Scientist: The target is an RNase H domain-containing protein from Aphis craccivora.

Target sequence: MTKEEPTQCTVCGVTLTVKHIITECYQYSEELKKFNIPPNLYEALGPNSENTLNMLAFLKKSDLFTKI

Starting binder: SFAARVSMLLDYSLALAIGEEDDEEYNKLSSKEREKHYLAALKNFLTIAVKEDKKAKKSALNILKRQRKRAEKHFGKKYKDFFDKLEKIIKNA

Backbone model:
Amino acid sequence: MTKEEPTQCTVCGVTLTVKHIITECYQYSEELKKFNIPPNLYEALGPNSENTLNMLAFLKKSDLFTKI
Amino acid sequence: SFAARVSMLLDYSLALAIGEEDDEEYNKLSSKEREKHYLAALKNFLTIAVKEDKKAKKSALNILKRQRKRAEKHFGKKYKDFFDKLEKIIKNA
């Protein structure tokens, strides 16, 4: 089971989903705070330009996104 | 890659819009409101990414092409003008 397996969150041991990253994982929660990203999907994936800029910075800089 | 991570977010935003994923706030919205929320996110993520780094233009256009194909499979062609305008915005960025 190589690239066909879902990526796992190494801290929580569950499937690494956008929902898990934004709303559930305590390790990502600390990173999200550093980047001023709201911890809910509606606002994190919403039209606010500041949130989007911060999310893009998070996606670029975070080492927590393995295999993507 | 950064492009793959952006794609992952937009794929999930589309999944929320079409009811394949659940969220407490999204569940309060009509289908049309969820669609519009997804389209706004798509526009924001791609246009801001290109503003921040002009080298991202080709990746942003590729992401837009794939997202449009997937979105139109579910929504039909009712957002054709939105996608056409967004493509022009990114090309001219």

Colleague: Every structure here is modeled, and every binding effect is a prediction rather than a measurement.

Scientist: In the binder, S13 grazes target L45, L16 rests on target L41, and L29 on target Y42. Before I order S13I, L16I and L29W, do they hurt binding?

Colleague: Yes, predicted binding suffers, so the starting design remains the incumbent. I13 reaches target L45 and W29 keeps Y42, but I16 leaves target L41 and binder Y12 leaves target K19. Those losses may outweigh the added packing.

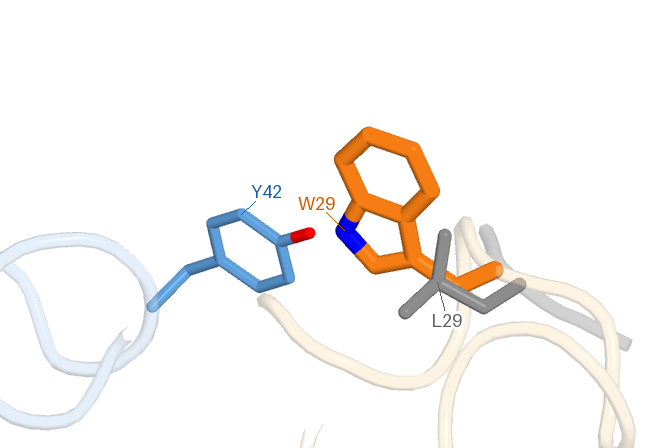
L29W beside target Y42, with the old side chain gray, the new one orange and the target blue. Here and below, any dashes link polar atoms that lie close in one sampled model; the text counts only contacts that most of the models share.

Scientist: Binder F2 lies against target L56, L59 and K60, while A4 brushes target I68 and A41 target L45 and G46. Classify binding after F2Y, A4G and A41S as increased, decreased or unchanged.

Colleague: About unchanged in the prediction, so the incumbent stays. Y2 keeps the same partners, and S41 hydrogen-bonds to target L45's backbone. Lost contacts with target I68 may offset that gain.

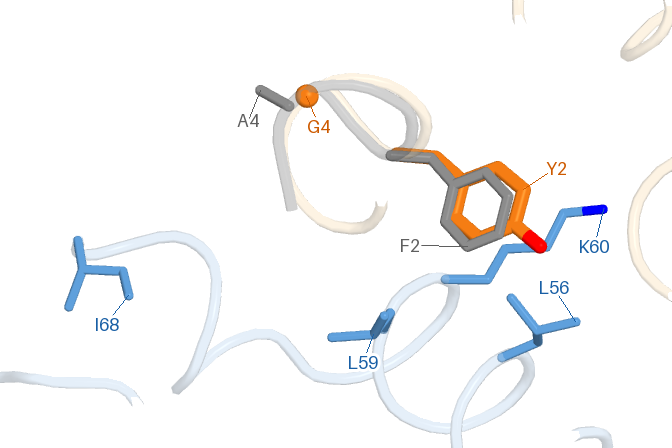
F2Y and A4G with target L56, L59, K60 and I68.

Scientist: Binder D23 touches target L41, A49 touches target L56, and H37 and N44 hydrogen-bond to the backbones of target Y42 and P47, respectively. What do D23F, H37M, N44R and A49Y do to affinity?

Colleague: They are predicted to reduce it. F23 gains packing, but both hydrogen bonds vanish and Y49 hardly meets target L56. Extra bulk seems a poor exchange for those bonds.

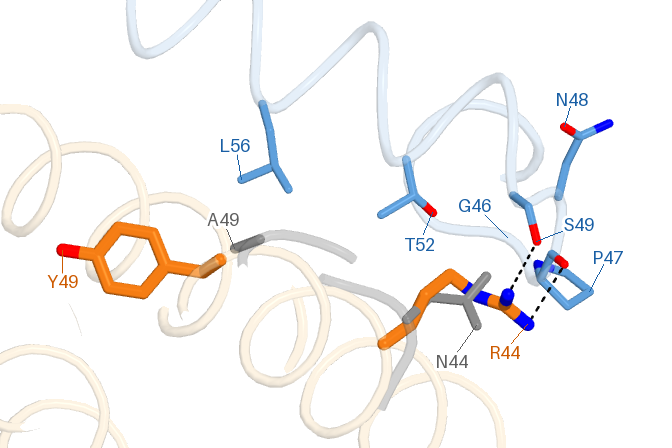
N44R and A49Y near target P47, T52 and L56.

Scientist: Binder V6 skims target L56 and L59, H37 contacts target Y42 and G46, and A49 meets target L56. Will the target be bound less tightly after V6L, H37R and A49V?

Colleague: No, more tightly in the model, making this variant the incumbent. L6 settles against target L59, and V49 keeps L56. R37 retains the backbone hydrogen bond to target Y42 and adds another to that residue. Arginine's reach and multiple donors may help, though the mutations aren't separated.

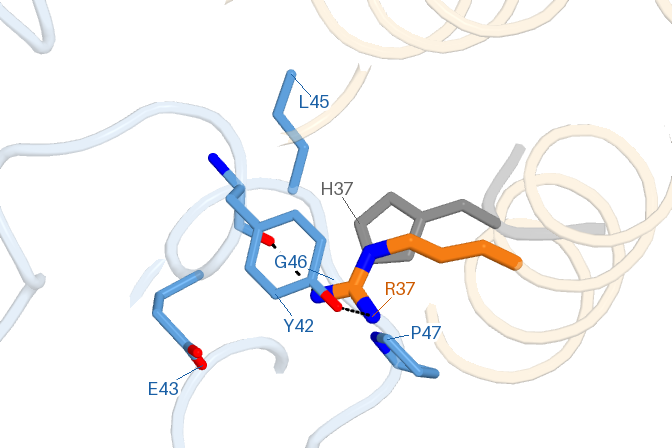
H37R with target Y42, G46 and P47.

Scientist: Binder Y12 covers target V18, K19 and L41, and Y26 target L41 and Y42. A41 grazes target L45 through P47, and V49 touches target L56. Does the Y12K, Y26F, A41F and V49A variant bind less or more avidly than the incumbent?

Colleague: Less avidly, as computed. F26 and A49 keep their partners, K12 contacts target V18 and L45, and F41 also meets L45. Binder positions 12 and 16 both lose target L41, which may leave that hydrophobic surface poorly covered.

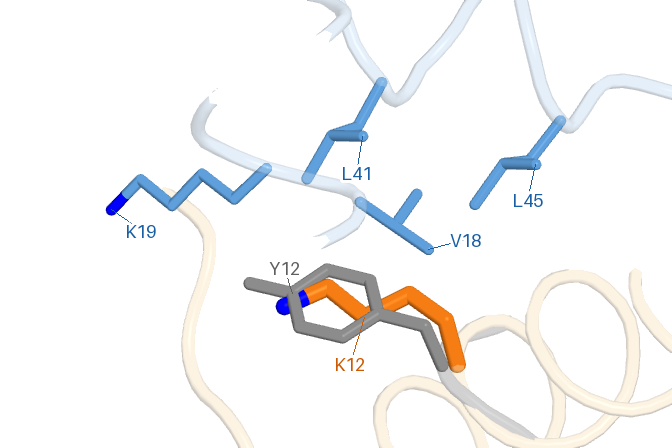
Y12K among target V18, K19, L41 and L45.

Scientist: Binder Y12, A41 and V49 start from those same contacts, and E52 forms a salt bridge with target K60. Before Y12T, A41S, V49A and E52Q go on the order sheet, do they hurt binding?

Colleague: No, they are predicted to help, and all four carry forward. T12 fits against target V18 and L45, S41 hydrogen-bonds to the backbones of target L45 and G46, and Q52 to target K60. Binder E21 gains a salt bridge with target K19. Serine's small hydroxyl plausibly suits exposed backbone, but A41S also appears in the neutral variant, so context may matter.

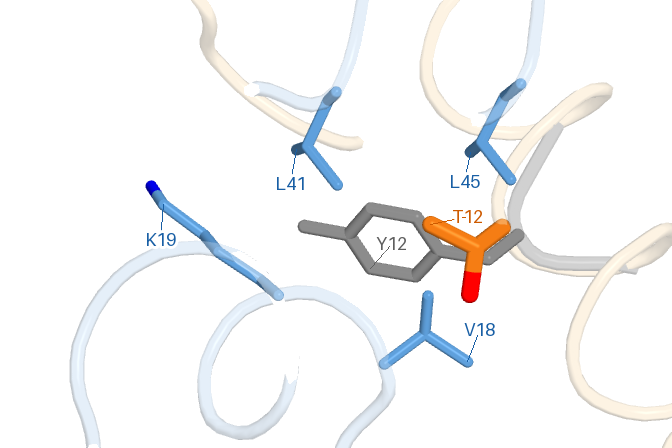
Y12T among target V18, K19, L41 and L45.

Scientist: Binder L29 now brushes target Y42, S41 holds those backbone bonds, and F45 nestles among target L45, T52, M55 and L56. Is binding increased, decreased or unchanged by L29V, S41G and F45Y?

Colleague: Decreased, by prediction. G41 loses both bonds, while Y45 gains one to target A44's backbone but leaves target L45. Removing serine's hydroxyl and adding one in a largely hydrophobic patch could both be costly.

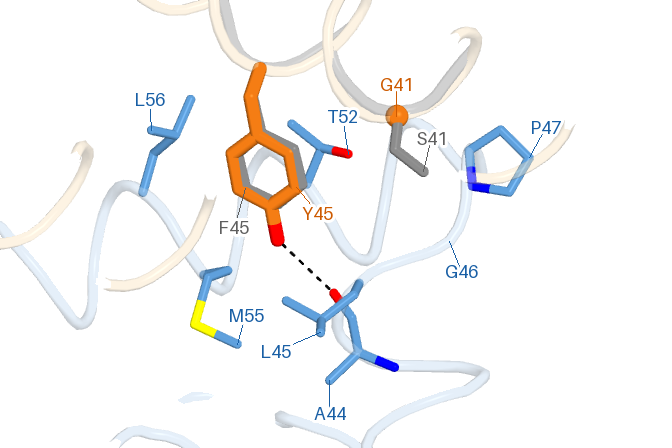
F45Y and S41G with target A44, L45, G46, M55 and L56.

Scientist: Binder S1 hydrogen-bonds to target I68, R5 to target L59 and F65, and R37 to target Y42, while F45 fills that patch. What happens to affinity with S1V, R5H, R37V and F45H?

Colleague: Predicted affinity falls sharply. V1 has no stable contact, H5 keeps only the L59 bond despite new packing, and V37 loses its hydrogen bonds. H45 touches only target T52, so the binder probably pays for lost polar and hydrophobic contacts together.

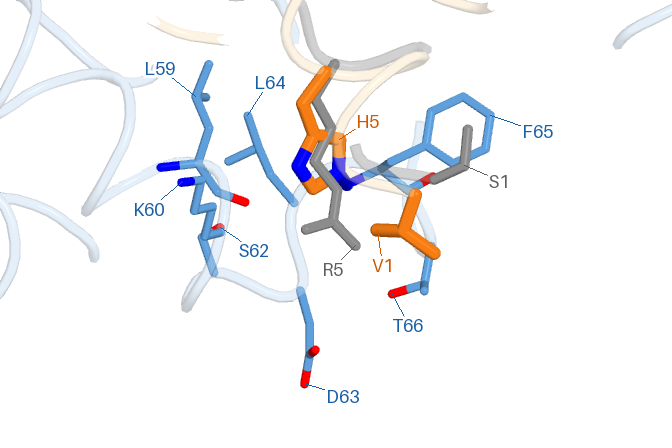
R5H and S1V near target L59, D63, L64 and F65.

Scientist: Binder L6 touches target L59, D22 has a backbone hydrogen bond to target K19, and S41 and F45 both engage target L45 and nearby residues. Will binding be looser after L6F, D22N, S41P and F45M?

Colleague: Yes, it is expected to loosen. F6 adds target L56, but N22 and P41 lose their hydrogen bonds, and M45 leaves target L45. Proline may also strain the binder's third helix.

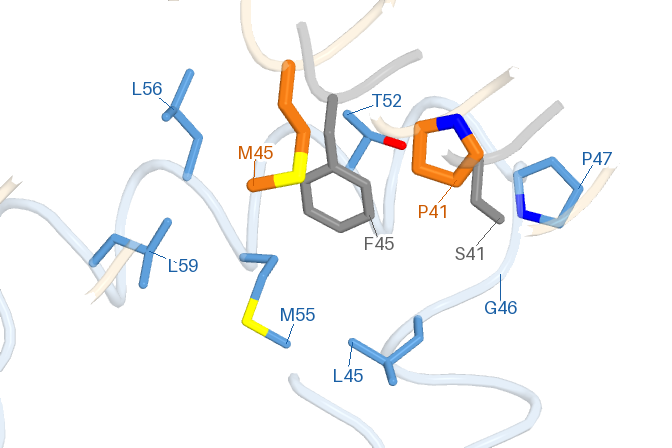
F45M and S41P with target L45, G46, T52, M55 and L56.

Scientist: Binder S13 grazes target L45, E21 pairs with target K19, R37 bonds to target Y42, and I48 spans target S49, T52, L53 and L56. Does the S13F, E21S, R37Y and I48V variant bind less or more avidly?

Colleague: Far less avidly in the model. F13 reaches target L45, but the salt bridge disappears, Y37 keeps only the backbone bond to Y42, and V48 loses target S49 and L53. These scattered losses probably add up.

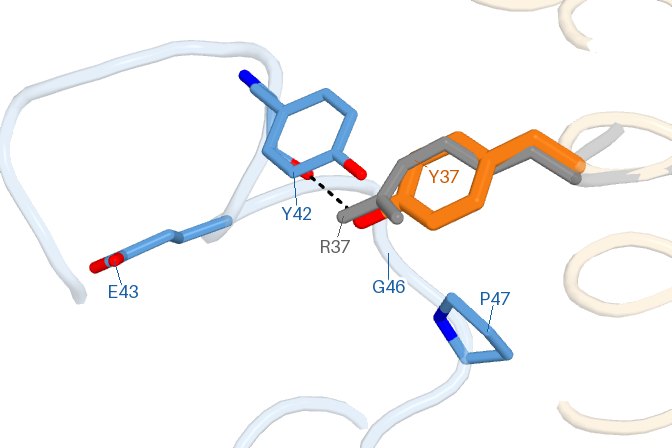
R37Y beside target Y42, G46 and P47.

Scientist: Binder D11 has no lasting target contact, E25 leans on target Y42, and S41 bonds to target L45 and G46. Before I order D11S, E25R and S41K, would binding suffer?

Colleague: Yes, modeled binding suffers, even though R25 forms a salt bridge with target E43 and K41 hydrogen-bonds to target G46 and T52. Binder L9 and T12 lose target L45, so the long lysine may disturb nearby packing.

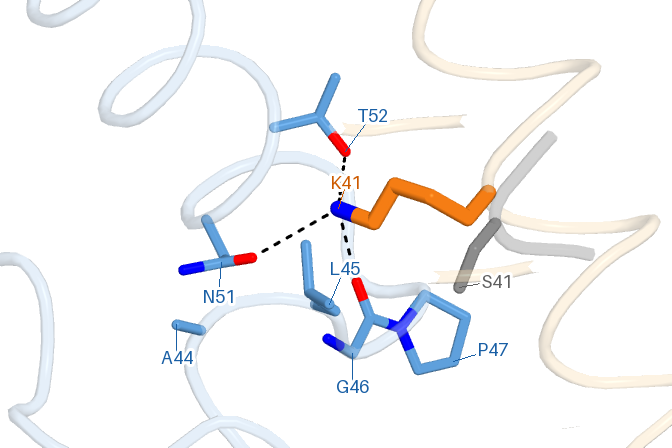
S41K with target L45, G46 and T52.

Scientist: Binder R5 contacts target L59, F65 and I68, L9 contacts target L45, M55 and L59, and A40 rests on target P47. How would you classify binding after R5D, L9V and A40G?

Colleague: Increased, as predicted, and this variant becomes the incumbent. D5 hydrogen-bonds to the backbones of target L64 and F65, and binder S1 gains a bond to target D63. V9 meets target V18 and L59, while G40 only skims P47. Aspartate can accept bonds from backbone amides, which may outweigh its proximity to negatively charged D63, but its contribution isn't isolated.

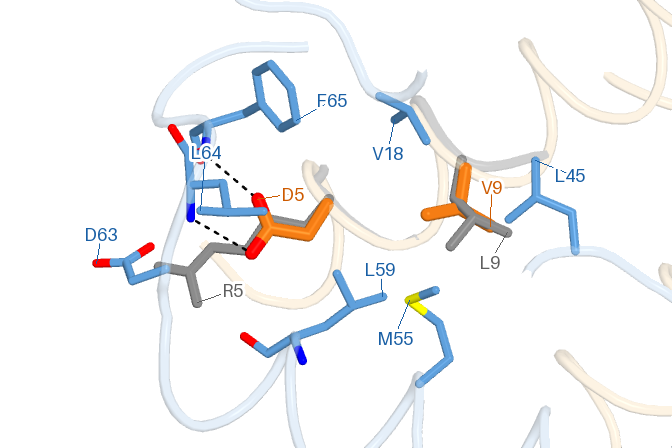
R5D and L9V with target V18, L59, D63, L64 and F65.

Scientist: Binder S1 now bonds to target D63 and F65, while Y26 presses on target Y42 and L29 brushes it. What do S1K, Y26I and L29W do to affinity?

Colleague: They greatly reduce computed affinity. K1 touches D63 but loses both bonds. I26 and W29 contact Y42, yet binder R37 loses one bond to it. Binder D23 gains hydrogen bonds, so the contacts don't fully explain so large a drop.

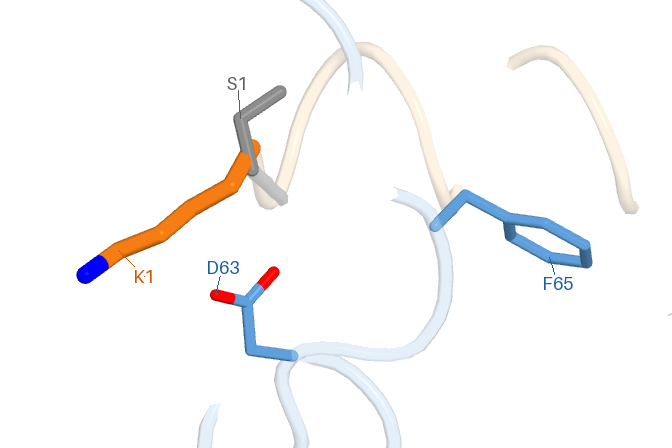
S1K beside target D63 and F65.

Scientist: Binder D5 bonds to target L64 and F65, L16 touches target L41, R37 bonds to target Y42, and R66 has no stable target partner. Will the target be held less tightly after D5H, L16E, R37H and R66K?

Colleague: Yes, much less tightly, by prediction. H5 retains only packing against F65, H37 loses one Y42 bond, and binder E21 loses its salt bridge. E16 also puts a charge against hydrophobic target L41, probably compounding the damage.

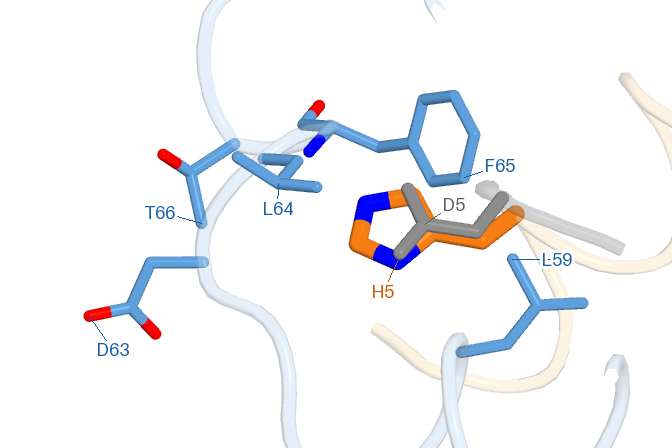
D5H near target L59, D63, L64 and F65.

Scientist: Binder D5 and R37 start with those same bonds, V9 touches target V18 and L59, and S41 bonds to target L45 and G46. Is the D5R, V9L, R37H and S41A variant less or more avid than the incumbent?

Colleague: Less avid in the model. L9 reaches target L45 and M55, but R5 hydrogen-bonds only to target L59, H37 drops a bond, and A41 makes none. The added packing apparently doesn't repay those losses.

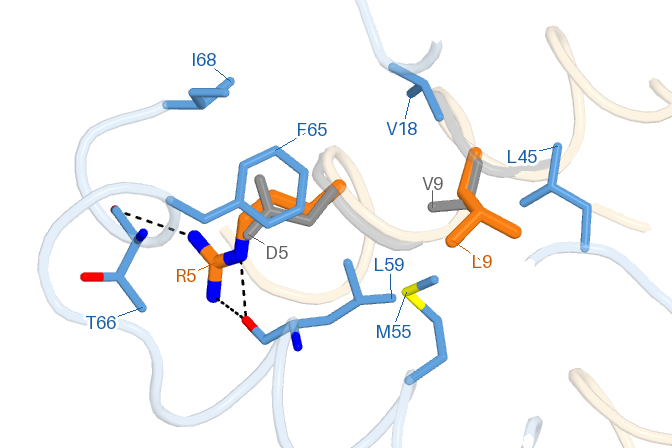
D5R and V9L with target V18, L45, M55, L59 and F65.

Scientist: Binder G40 skims target P47, H74 has no consistent target contact, and D5 and R37 sit as before. Would ordering D5R, R37H, G40A and H74Y cost me binding?

Colleague: Yes, predicted binding weakens. A40 regains P47 packing and R5 bonds to target L59 and F65, but binder S1, H37 and S41 each lose a hydrogen bond, which may matter more.

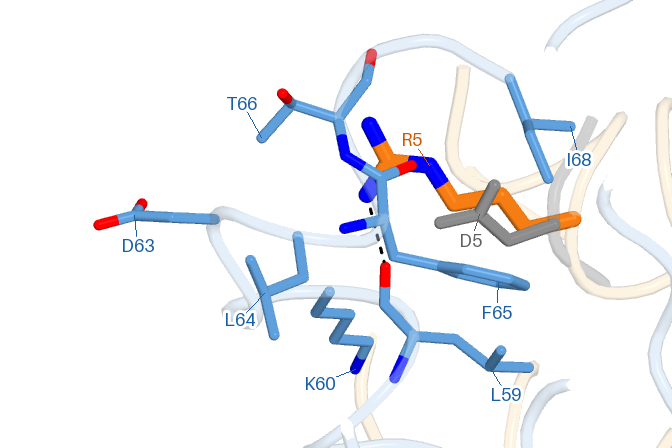
D5R near target L59, F65, T66 and I68.

Scientist: Binder D5 holds the target's backbone at L64 and F65, S41 holds it at L45 and G46, and R37 grips target Y42. Classify binding after D5R, R37H and S41F.

Colleague: Decreased, as computed. R5 bonds to target L59, F65 and I68, but F41 replaces hydrogen bonds with packing and H37 again loses one. Every variant combining D5R and R37H falls behind, which suggests a cost without showing which mutation carries it.

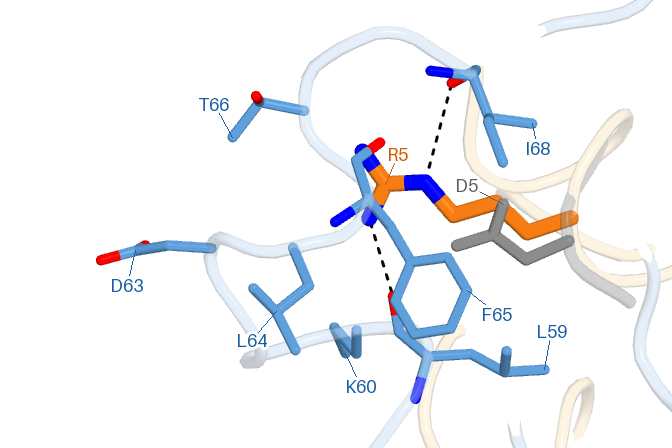
D5R with target L59, D63, L64, F65 and I68.

Scientist: Which design is best overall?

Colleague: The incumbent, carrying R5D, V6L, L9V, Y12T, H37R, A40G, A41S and E52Q. It is predicted to bind far better than the start, with a confidently modeled interface.

Final binder: SFAADLSMVLDTSLALAIGEEDDEEYNKLSSKEREKRYLGSLKNFLTIAVKQDKKAKKSALNILKRQRKRAEKHFGKKYKDFFDKLEKIIKNA

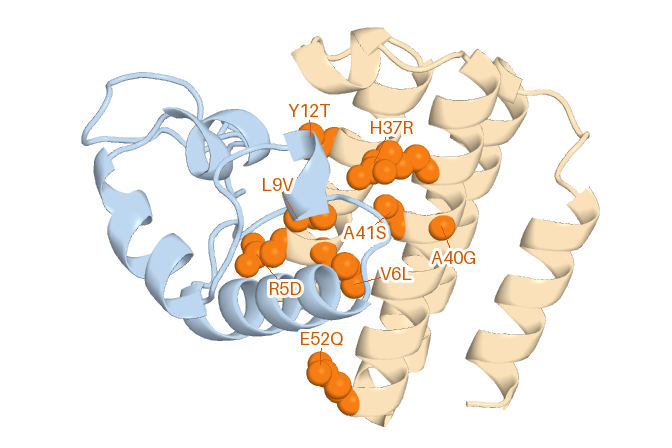
The final complex, with the target pale blue, the binder pale orange and side chains that differ from the start as orange spheres.

Scientist: What does this target want from a binder?

Colleague: The predictions favor hydrophobic packing bordered by hydrogen bonds to the target's backbone, though the mutations come in groups, so individual preferences are inferences. Binder F2, F45 and I48 cover the target helix around L56. Compact V9 and T12 meet target V18, and L16 covers target L41.

For polar contacts, they favor binder S1 and D5 against the target's D63 to F65 loop, a long donor such as R37 at target Y42, and a small hydroxyl at binder position 41 for target L45 and G46. Binder E21 and Q52 engage target K19 and K60, respectively.

They disfavor variants that replace binder F45, shorten I48, put a charge at position 16, or give up the bonds made by S1, R37 or S41. Larger side chains often add contacts here without improving predicted binding.